# Reshaping a minibinder against a Thoeris anti-defense 2-like protein

The starting design was a 67-residue, largely helical minibinder that the modelling could not place reliably on its target, a Thoeris anti-defense 2-like domain-containing protein. Every structure and binding effect described here was computed, and none was measured.

The target, possibly one domain of the full protein: MYFRKKQVVIEAVKFEDTPESITAISNLNIDSVVAVDYSGRQPFKIRIRTLEGEMTARLGDYIIKGIHGELYPCKPDIFAETYEECNEPNVMNFGKAIEQLKQGNKVARKGWNGKGMWLVLMPRLYLEAGKANARTIKHIGKNTPLDCQPYIVMWTAEQKWQPGWLASQADMLAEDWQVVGD

The starting binder: GEDEVYKVPSEIVAFDPKYLPEAYLYYKEFSREAERLRKAGDLEGLERYSREMLEEVRRFLEEIKAQ

Modelled complex:
Amino acid sequence: MYFRKKQVVIEAVKFEDTPESITAISNLNIDSVVAVDYSGRQPFKIRIRTLEGEMTARLGDYIIKGIHGELYPCKPDIFAETYEECNEPNVMNFGKAIEQLKQGNKVARKGWNGKGMWLVLMPRLYLEAGKANARTIKHIGKNTPLDCQPYIVMWTAEQKWQPGWLASQADMLAEDWQVVGD
Amino acid sequence: GEDEVYKVPSEIVAFDPKYLPEAYLYYKEFSREAERLRKAGDLEGLERYSREMLEEVRRFLEEIKAQ
């Protein structure tokens, strides 16, 4: 069975031999630092209690703060392969917004701010034969089940449920999508 | 020996994690002065300095516990 890691935004600090770096690491989550490990002849090292045990961070590693506040070290080449800089941690591109919709979350463009507009994905709806409303039964017959495909709804600025939202090119290319709280 | 001298920093390892910046500063001061003494060939001075640094760290840790 194949699995895909969920995408999250994390905070990280490069471990460098400077007071500024050490202070930044301390500010991430000092409670996870277990020990400082050095010999005076060896580079300064930090031991960190992670969720999977104690690990050693070496100069040049990144110290990553996970979504639960846990710290762990990451080698710089691995960090470069798996992370990229994020200047606006609360916004995402359209592809990521679609993934949020599939998870049942509401999304909106940042430019929809203050208008109360958002999108939600409605899942497949199946109604057994005869269970649809009378107008639907008139057209499909009482012996035909109603099998609705998923669809995206817009909650409009006028507080209307608008089924079948259509993305513009501007919407699809936008990178200002956000998850909307309940 | 030199390994025993370098064991002085292990007591910094027992610091409360919120004192990580202070532990780093002790490490930098110790590393700088120890290397200077080693380059000068002053091994007796190195041992004495390491002992003095250990006592300074112990005093700092006792002050923290008293708070």

Each mutant was built on and compared with the parent sequence, meaning the best design up to that point.

## 1. D3E

The D3E mutant was predicted to bind about as well as the parent sequence. This replacement lengthened an acidic side chain in the binder's first helix by one carbon. The binder's placement remained uncertain, and the change was dropped.

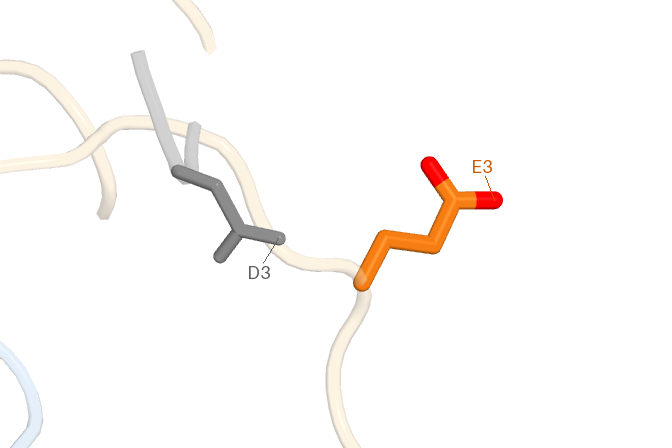
D3E, with the old binder overlaid on the new pose, the old side chain gray and the new one orange; target residues, blue in these close-ups, are too distant to appear. These views use one predicted model apiece and draw its polar contacts as dashes; some don't hold up in repeat predictions, and the text doesn't count them.

## 2. Y6R and Y24A

With Y6R and Y24A, the binder ended up with weaker predicted binding. Each of the first two helices lost an aromatic ring, but without a trustworthy pose there were no contacts to explain the decline.

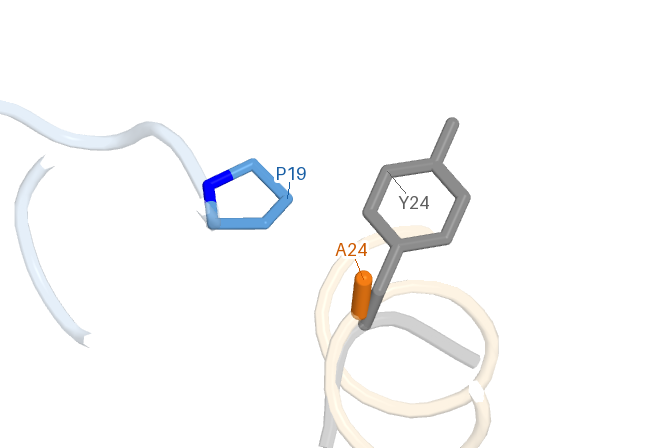
Y24A near target Pro19, with the old binder overlaid on the new pose.

## 3. Y24K

For predicted binding, Y24K was detrimental. A flexible, positively charged side chain took the place of tyrosine in the second helix. The pose remained unresolved, but this lone replacement suggested that Tyr24 offered something lysine could not.

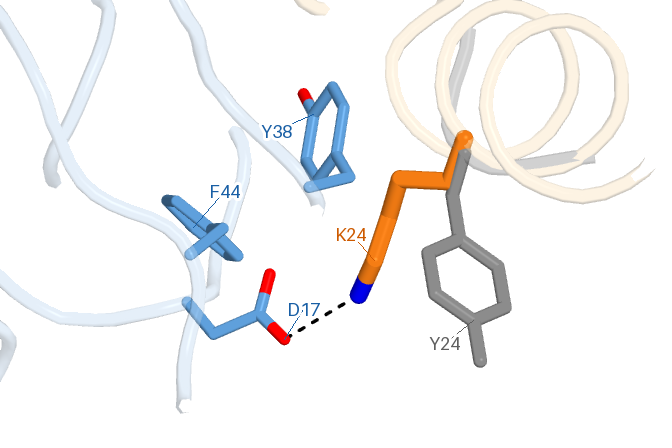
Y24K near target Asp17, Tyr38 and Phe44, with the old binder overlaid on the new pose.

## 4. E2D and K28I

The E2D and K28I mutant performed on a par with the parent sequence in the predictions. Shortening an acid in the first helix and making a second-helix position hydrophobic left the binder without a clear placement. Neither replacement was kept.

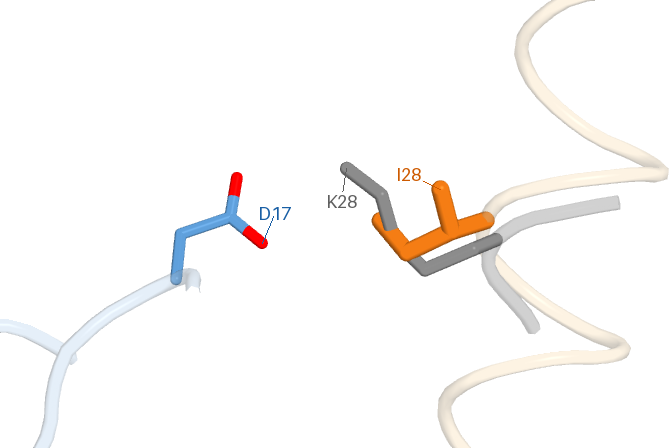
K28I beside target Asp17.

## 5. Y24T and K28D

Combining Y24T and K28D brought a loss in predicted binding. The second helix gave up a ring and had a charge reversed, again with no dependable contacts to examine. Every mutant lacking Tyr24 had so far fallen behind, and the starting design remained the parent sequence.

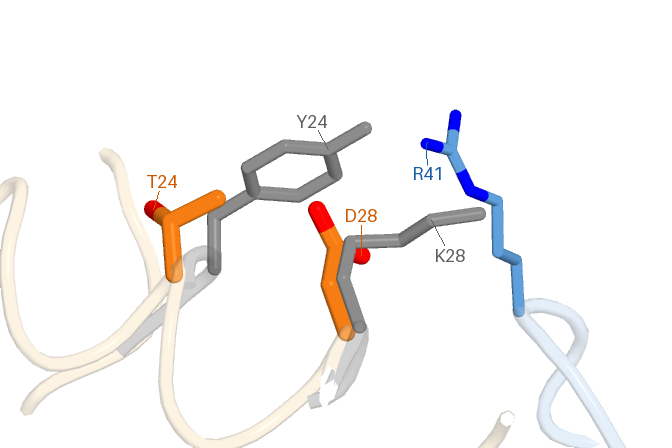
Y24T and K28D with target Arg41, the old binder overlaid on the new pose.

## 6. D3E and L20M

With D3E and L20M, the binder was predicted to bind better, and a credible pose emerged. Met20, in the second helix, lay against the target's Ile22, Ile25, Ser26, Ile30 and Val36. A long, unbranched side chain plausibly suited this mostly hydrophobic patch between a helix and a strand.

Glu3 made no lasting contact, and D3E alone had been neutral, so methionine was the likelier cause. Both replacements were carried forward.

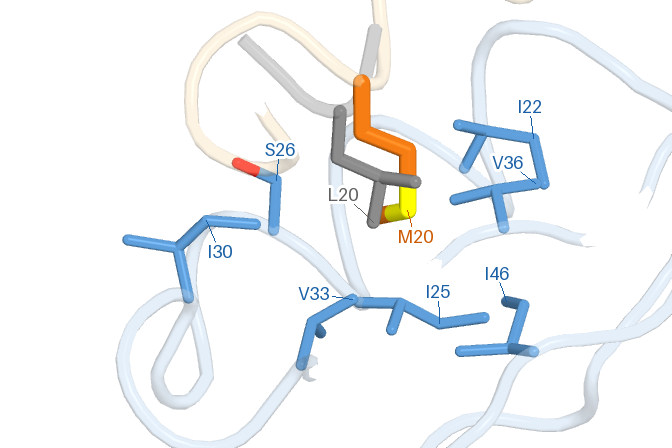
L20M among target Ile22, Ile25, Ser26, Ile30, Val33, Val36 and Ile46.

## 7. A14K and D16N

A14K and D16N together were highly beneficial for predicted binding. Neither position had held a steady contact. Afterwards, Asn16 in the binder's loop still had none, while Lys14 in the first helix sat near the target's Arg47, a normally unfavorable meeting of positive charges.

Elsewhere, the binder's Tyr6 settled against the target's Tyr38, Ser39 and Gly40. Binder Glu2 lost its packing and salt bridge with target Arg41, and binder Pro21 eased away from target Ser26. The pair may have changed how the binder was seated, but the replaced residues' own contacts did not explain the gain. This mutant became the parent sequence.

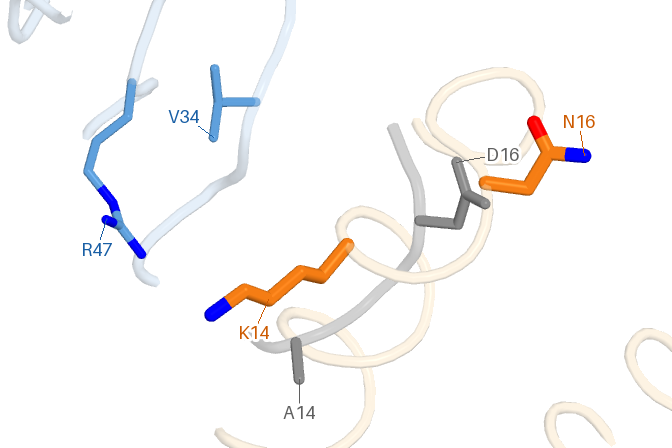
A14K and D16N near target Val34 and Arg47, with the old binder overlaid on the new pose.

## 8. P21H

The P21H mutant performed far worse than the parent sequence in the predictions. Pro21, early in the second helix, had only grazed the target's Ile22, Thr23 and Ser26, yet with histidine there the binder could no longer be placed reliably. The larger ring may have crowded the target's helix, or proline's rigidity may have helped shape the binder.

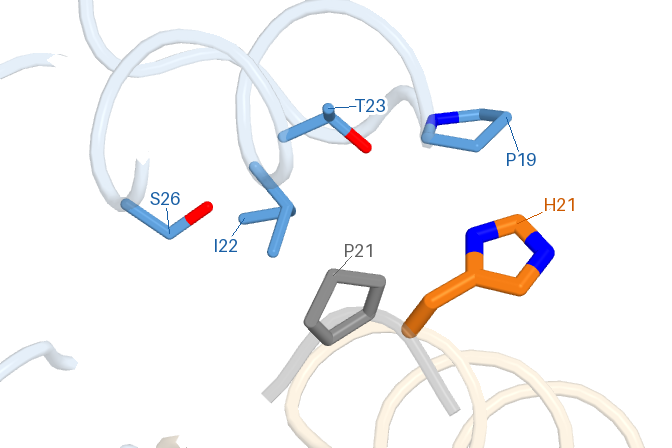
P21H beside target Pro19, Ile22, Thr23 and Ser26.

## 9. E3D and M20W

Pairing E3D with M20W produced a large loss in predicted binding. Trp20 kept four of Met20's target partners, Ile22, Ile25, Val33 and Val36, reached Ile46 and hydrogen-bonded to Tyr38, but gave up Ser26 and Ile30. Asp3 formed a salt bridge with target Arg41, which Glu3 had only brushed.

The binder's Glu2 and Tyr6 also engaged Arg41, while Tyr6 left target Ser39 and Gly40, and binder Val13 left target Ala35. The bulky indole may have shifted the binder, although its effect could not be separated from that of E3D.

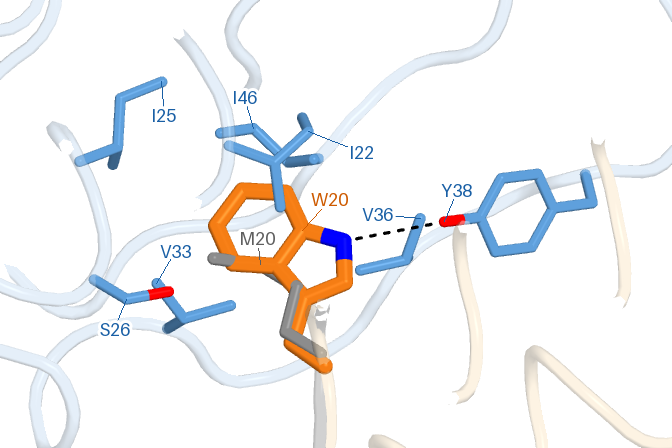
M20W among target Ile22, Ile25, Ser26, Val33, Val36, Tyr38 and Ile46.

## 10. M20L

As for M20L, the binder ended up with much weaker predicted binding. Leucine retained the target's Ile22 and Ser26 but lost Ile25, Ile30, Val33 and Val36. The binder's Ser10 also lost its hydrogen bond to the backbone of target Tyr38.

New packing of binder Lys18 on target Ile30, and binder Pro21 on target Ser26, did not compensate. This clean reversal suggested that the patch needed methionine's reach and flexibility as well as its hydrophobicity.

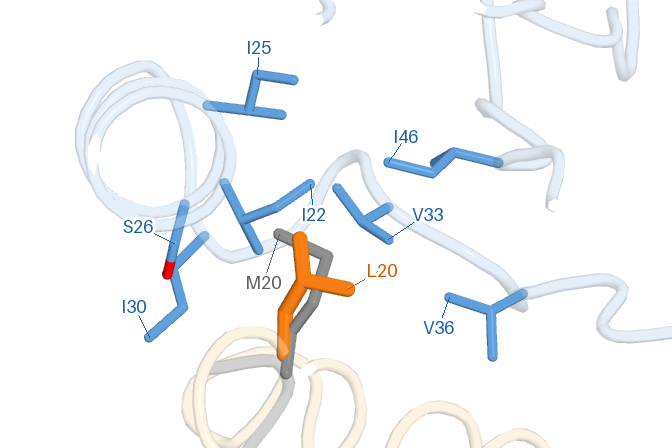
M20L with target Ile22, Ile25, Ser26, Ile30, Val33, Val36 and Ile46.

## 11. K14W and Y24V

For predicted binding, K14W with Y24V was severely detrimental, and no reliable pose survived. In the parent sequence, Tyr24 had nestled against the target's Asp17, Thr18, Pro19, Ile22 and Phe44. It hydrogen-bonded to the Asp17 side chain and the backbones of Asp17 and Thr18, and also made a backbone hydrogen bond with Tyr38.

Valine has neither the ring nor the hydroxyl, which offered a likely explanation consistent with the earlier losses at position 24. Replacing Lys14, near target Arg47, may also have contributed.

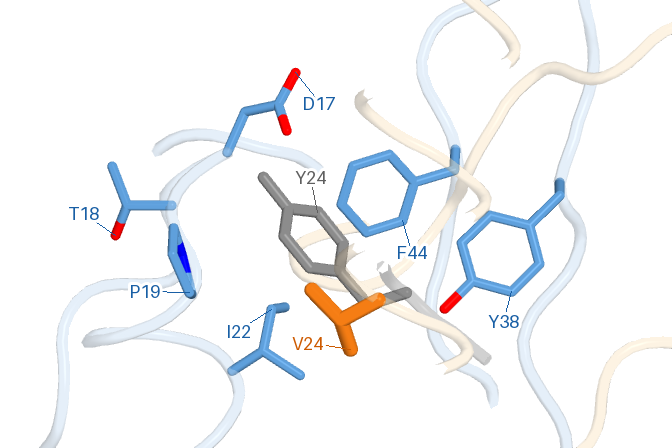
Y24V near target Asp17, Thr18, Pro19, Ile22, Tyr38 and Phe44, with the mutant overlaid on the earlier design's pose.

## 12. E3D and K14A

The E3D and K14A mutant was predicted to perform far worse than the parent sequence, and its placement became uncertain. Glu3 had only skimmed the target's Ser39, Gly40 and Arg41, and removing Lys14 might have been expected to relieve repulsion from target Arg47. These contacts did not account for the loss, and either replacement could have caused it.

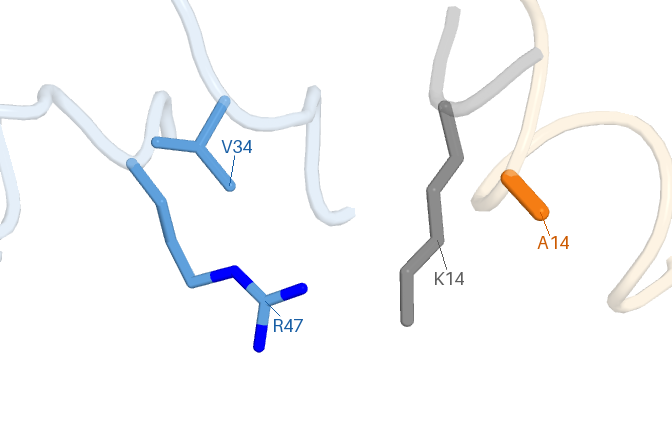
K14A near target Val34 and Arg47.

## 13. Y27W

Y27W brought a loss in predicted binding. Like the tyrosine before it, Trp27 in the second helix rested on the target's Tyr38 and Phe44. However, the binder's Tyr6 lost its own contact with Tyr38, suggesting that the larger ring disturbed a closely fitted aromatic cluster.

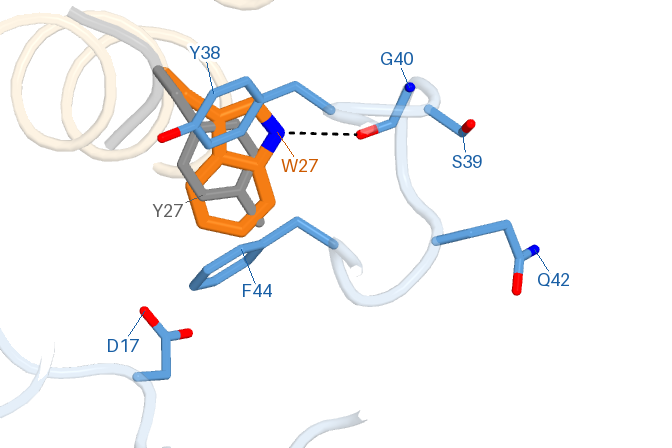
Y27W with target Asp17, Tyr38, Ser39, Gly40, Gln42 and Phe44.

## 14. K14W and Y27H

With K14W and Y27H, the binder ended up binding far worse in the predictions, and in a different pose. Trp14 lay on the target's Val36 and hydrogen-bonded to Tyr38, whereas Lys14 had been near Arg47. His27 kept the packing on target Tyr38 and Phe44 and added hydrogen bonds to Asp17 and Tyr38. These attractive-looking contacts belonged to a less favored arrangement, for which neither replacement could be singled out.

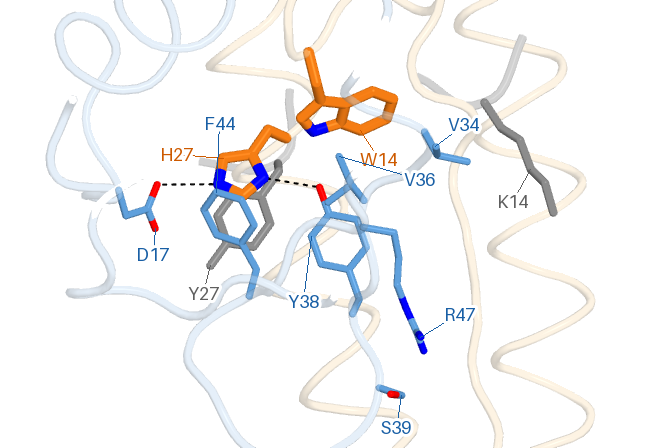
K14W and Y27H with target Asp17, Val34, Val36, Tyr38, Ser39, Phe44 and Arg47.

## 15. Y6H and P21A

Y6H with P21A was detrimental to predicted binding. Tyr6 had covered the target's Tyr38, Ser39 and Gly40, but the smaller histidine only grazed the first two. Ala21 lightly touched target Ile22 and Thr23, without proline's slight contact with Ser26.

Binder Met20 also lost Ser26, while binder Tyr24 gained packing on Tyr38. Thinner coverage of the target's loop was a plausible cost, though losing the proline may have mattered too.

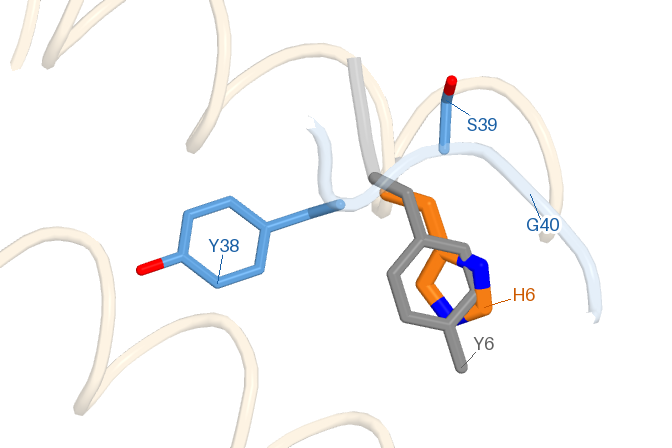
Y6H beside target Tyr38, Ser39 and Gly40.

## 16. P9I

The P9I mutant was predicted to perform better than the parent sequence and was kept. Both residues leaned on the target's Tyr38, so no new partner explained the gain. Isoleucine may have fitted that ring better, or steadied the first helix by supplying the backbone NH that proline lacks.

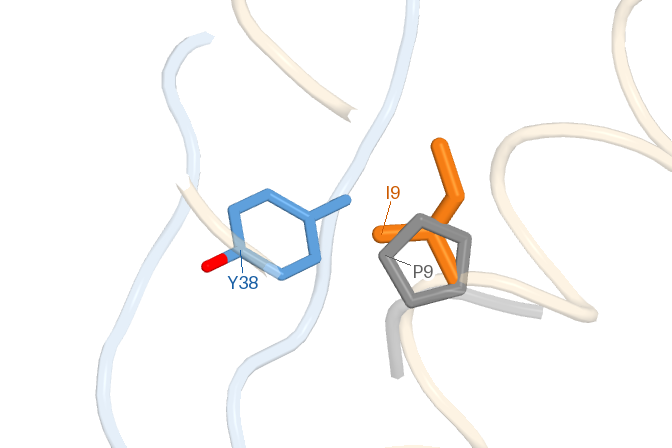
P9I against target Tyr38.

## What the target wanted from a binder

The P9I mutant was the best design overall. It carried D3E, P9I, A14K, D16N and L20M, had a confidently modelled interface, and was predicted to bind far better than the starting design.

The final binder: GEEEVYKVISEIVKFNPKYMPEAYLYYKEFSREAERLRKAGDLEGLERYSREMLEEVRRFLEEIKAQ

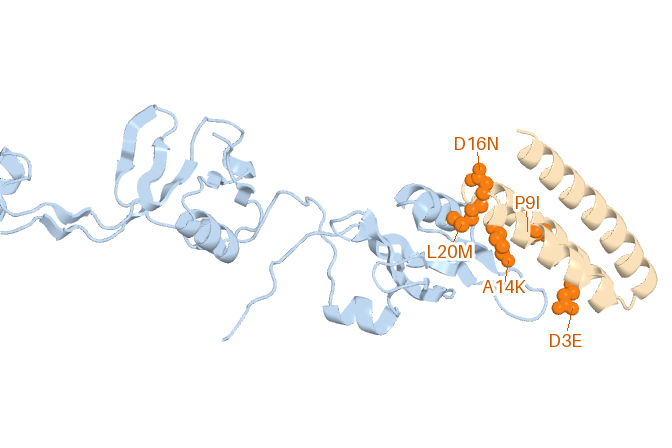
The final complex, with the target pale blue, the binder pale orange and the side chains that differ from the start as orange spheres.

The predictions favored two anchors on the binder's second helix: a flexible methionine at position 20 for the hydrophobic patch around the target's Ile25, Ile30 and Val36, and a tyrosine at 24 to combine packing with hydrogen bonds around Asp17. They also favored surrounding the target's Tyr38 with tyrosines at 6 and 27 and an isoleucine at 9.

In support, the binder's Ser10 hydrogen-bonded to the target backbone at Val36 and Tyr38, while Val13 covered Ala35 and Val36, and Pro17 covered Ile30 and Val33. Binder Glu3 and Lys28 formed salt bridges with target Arg41 and Asp17, respectively, though their individual worth was not established. The predictions also supported keeping Lys14 and Asn16 together, for reasons the contacts left unclear.

On this evidence, the replacements to avoid were leucine at 20, histidine at 21, tryptophan at 27 and the loss of tyrosine at 24. Tryptophan at 14 or 20 and histidine at 6 were also suspect, though tested only alongside other replacements. New hydrogen bonds or salt bridges did not rescue predicted binding when the existing fit was disturbed.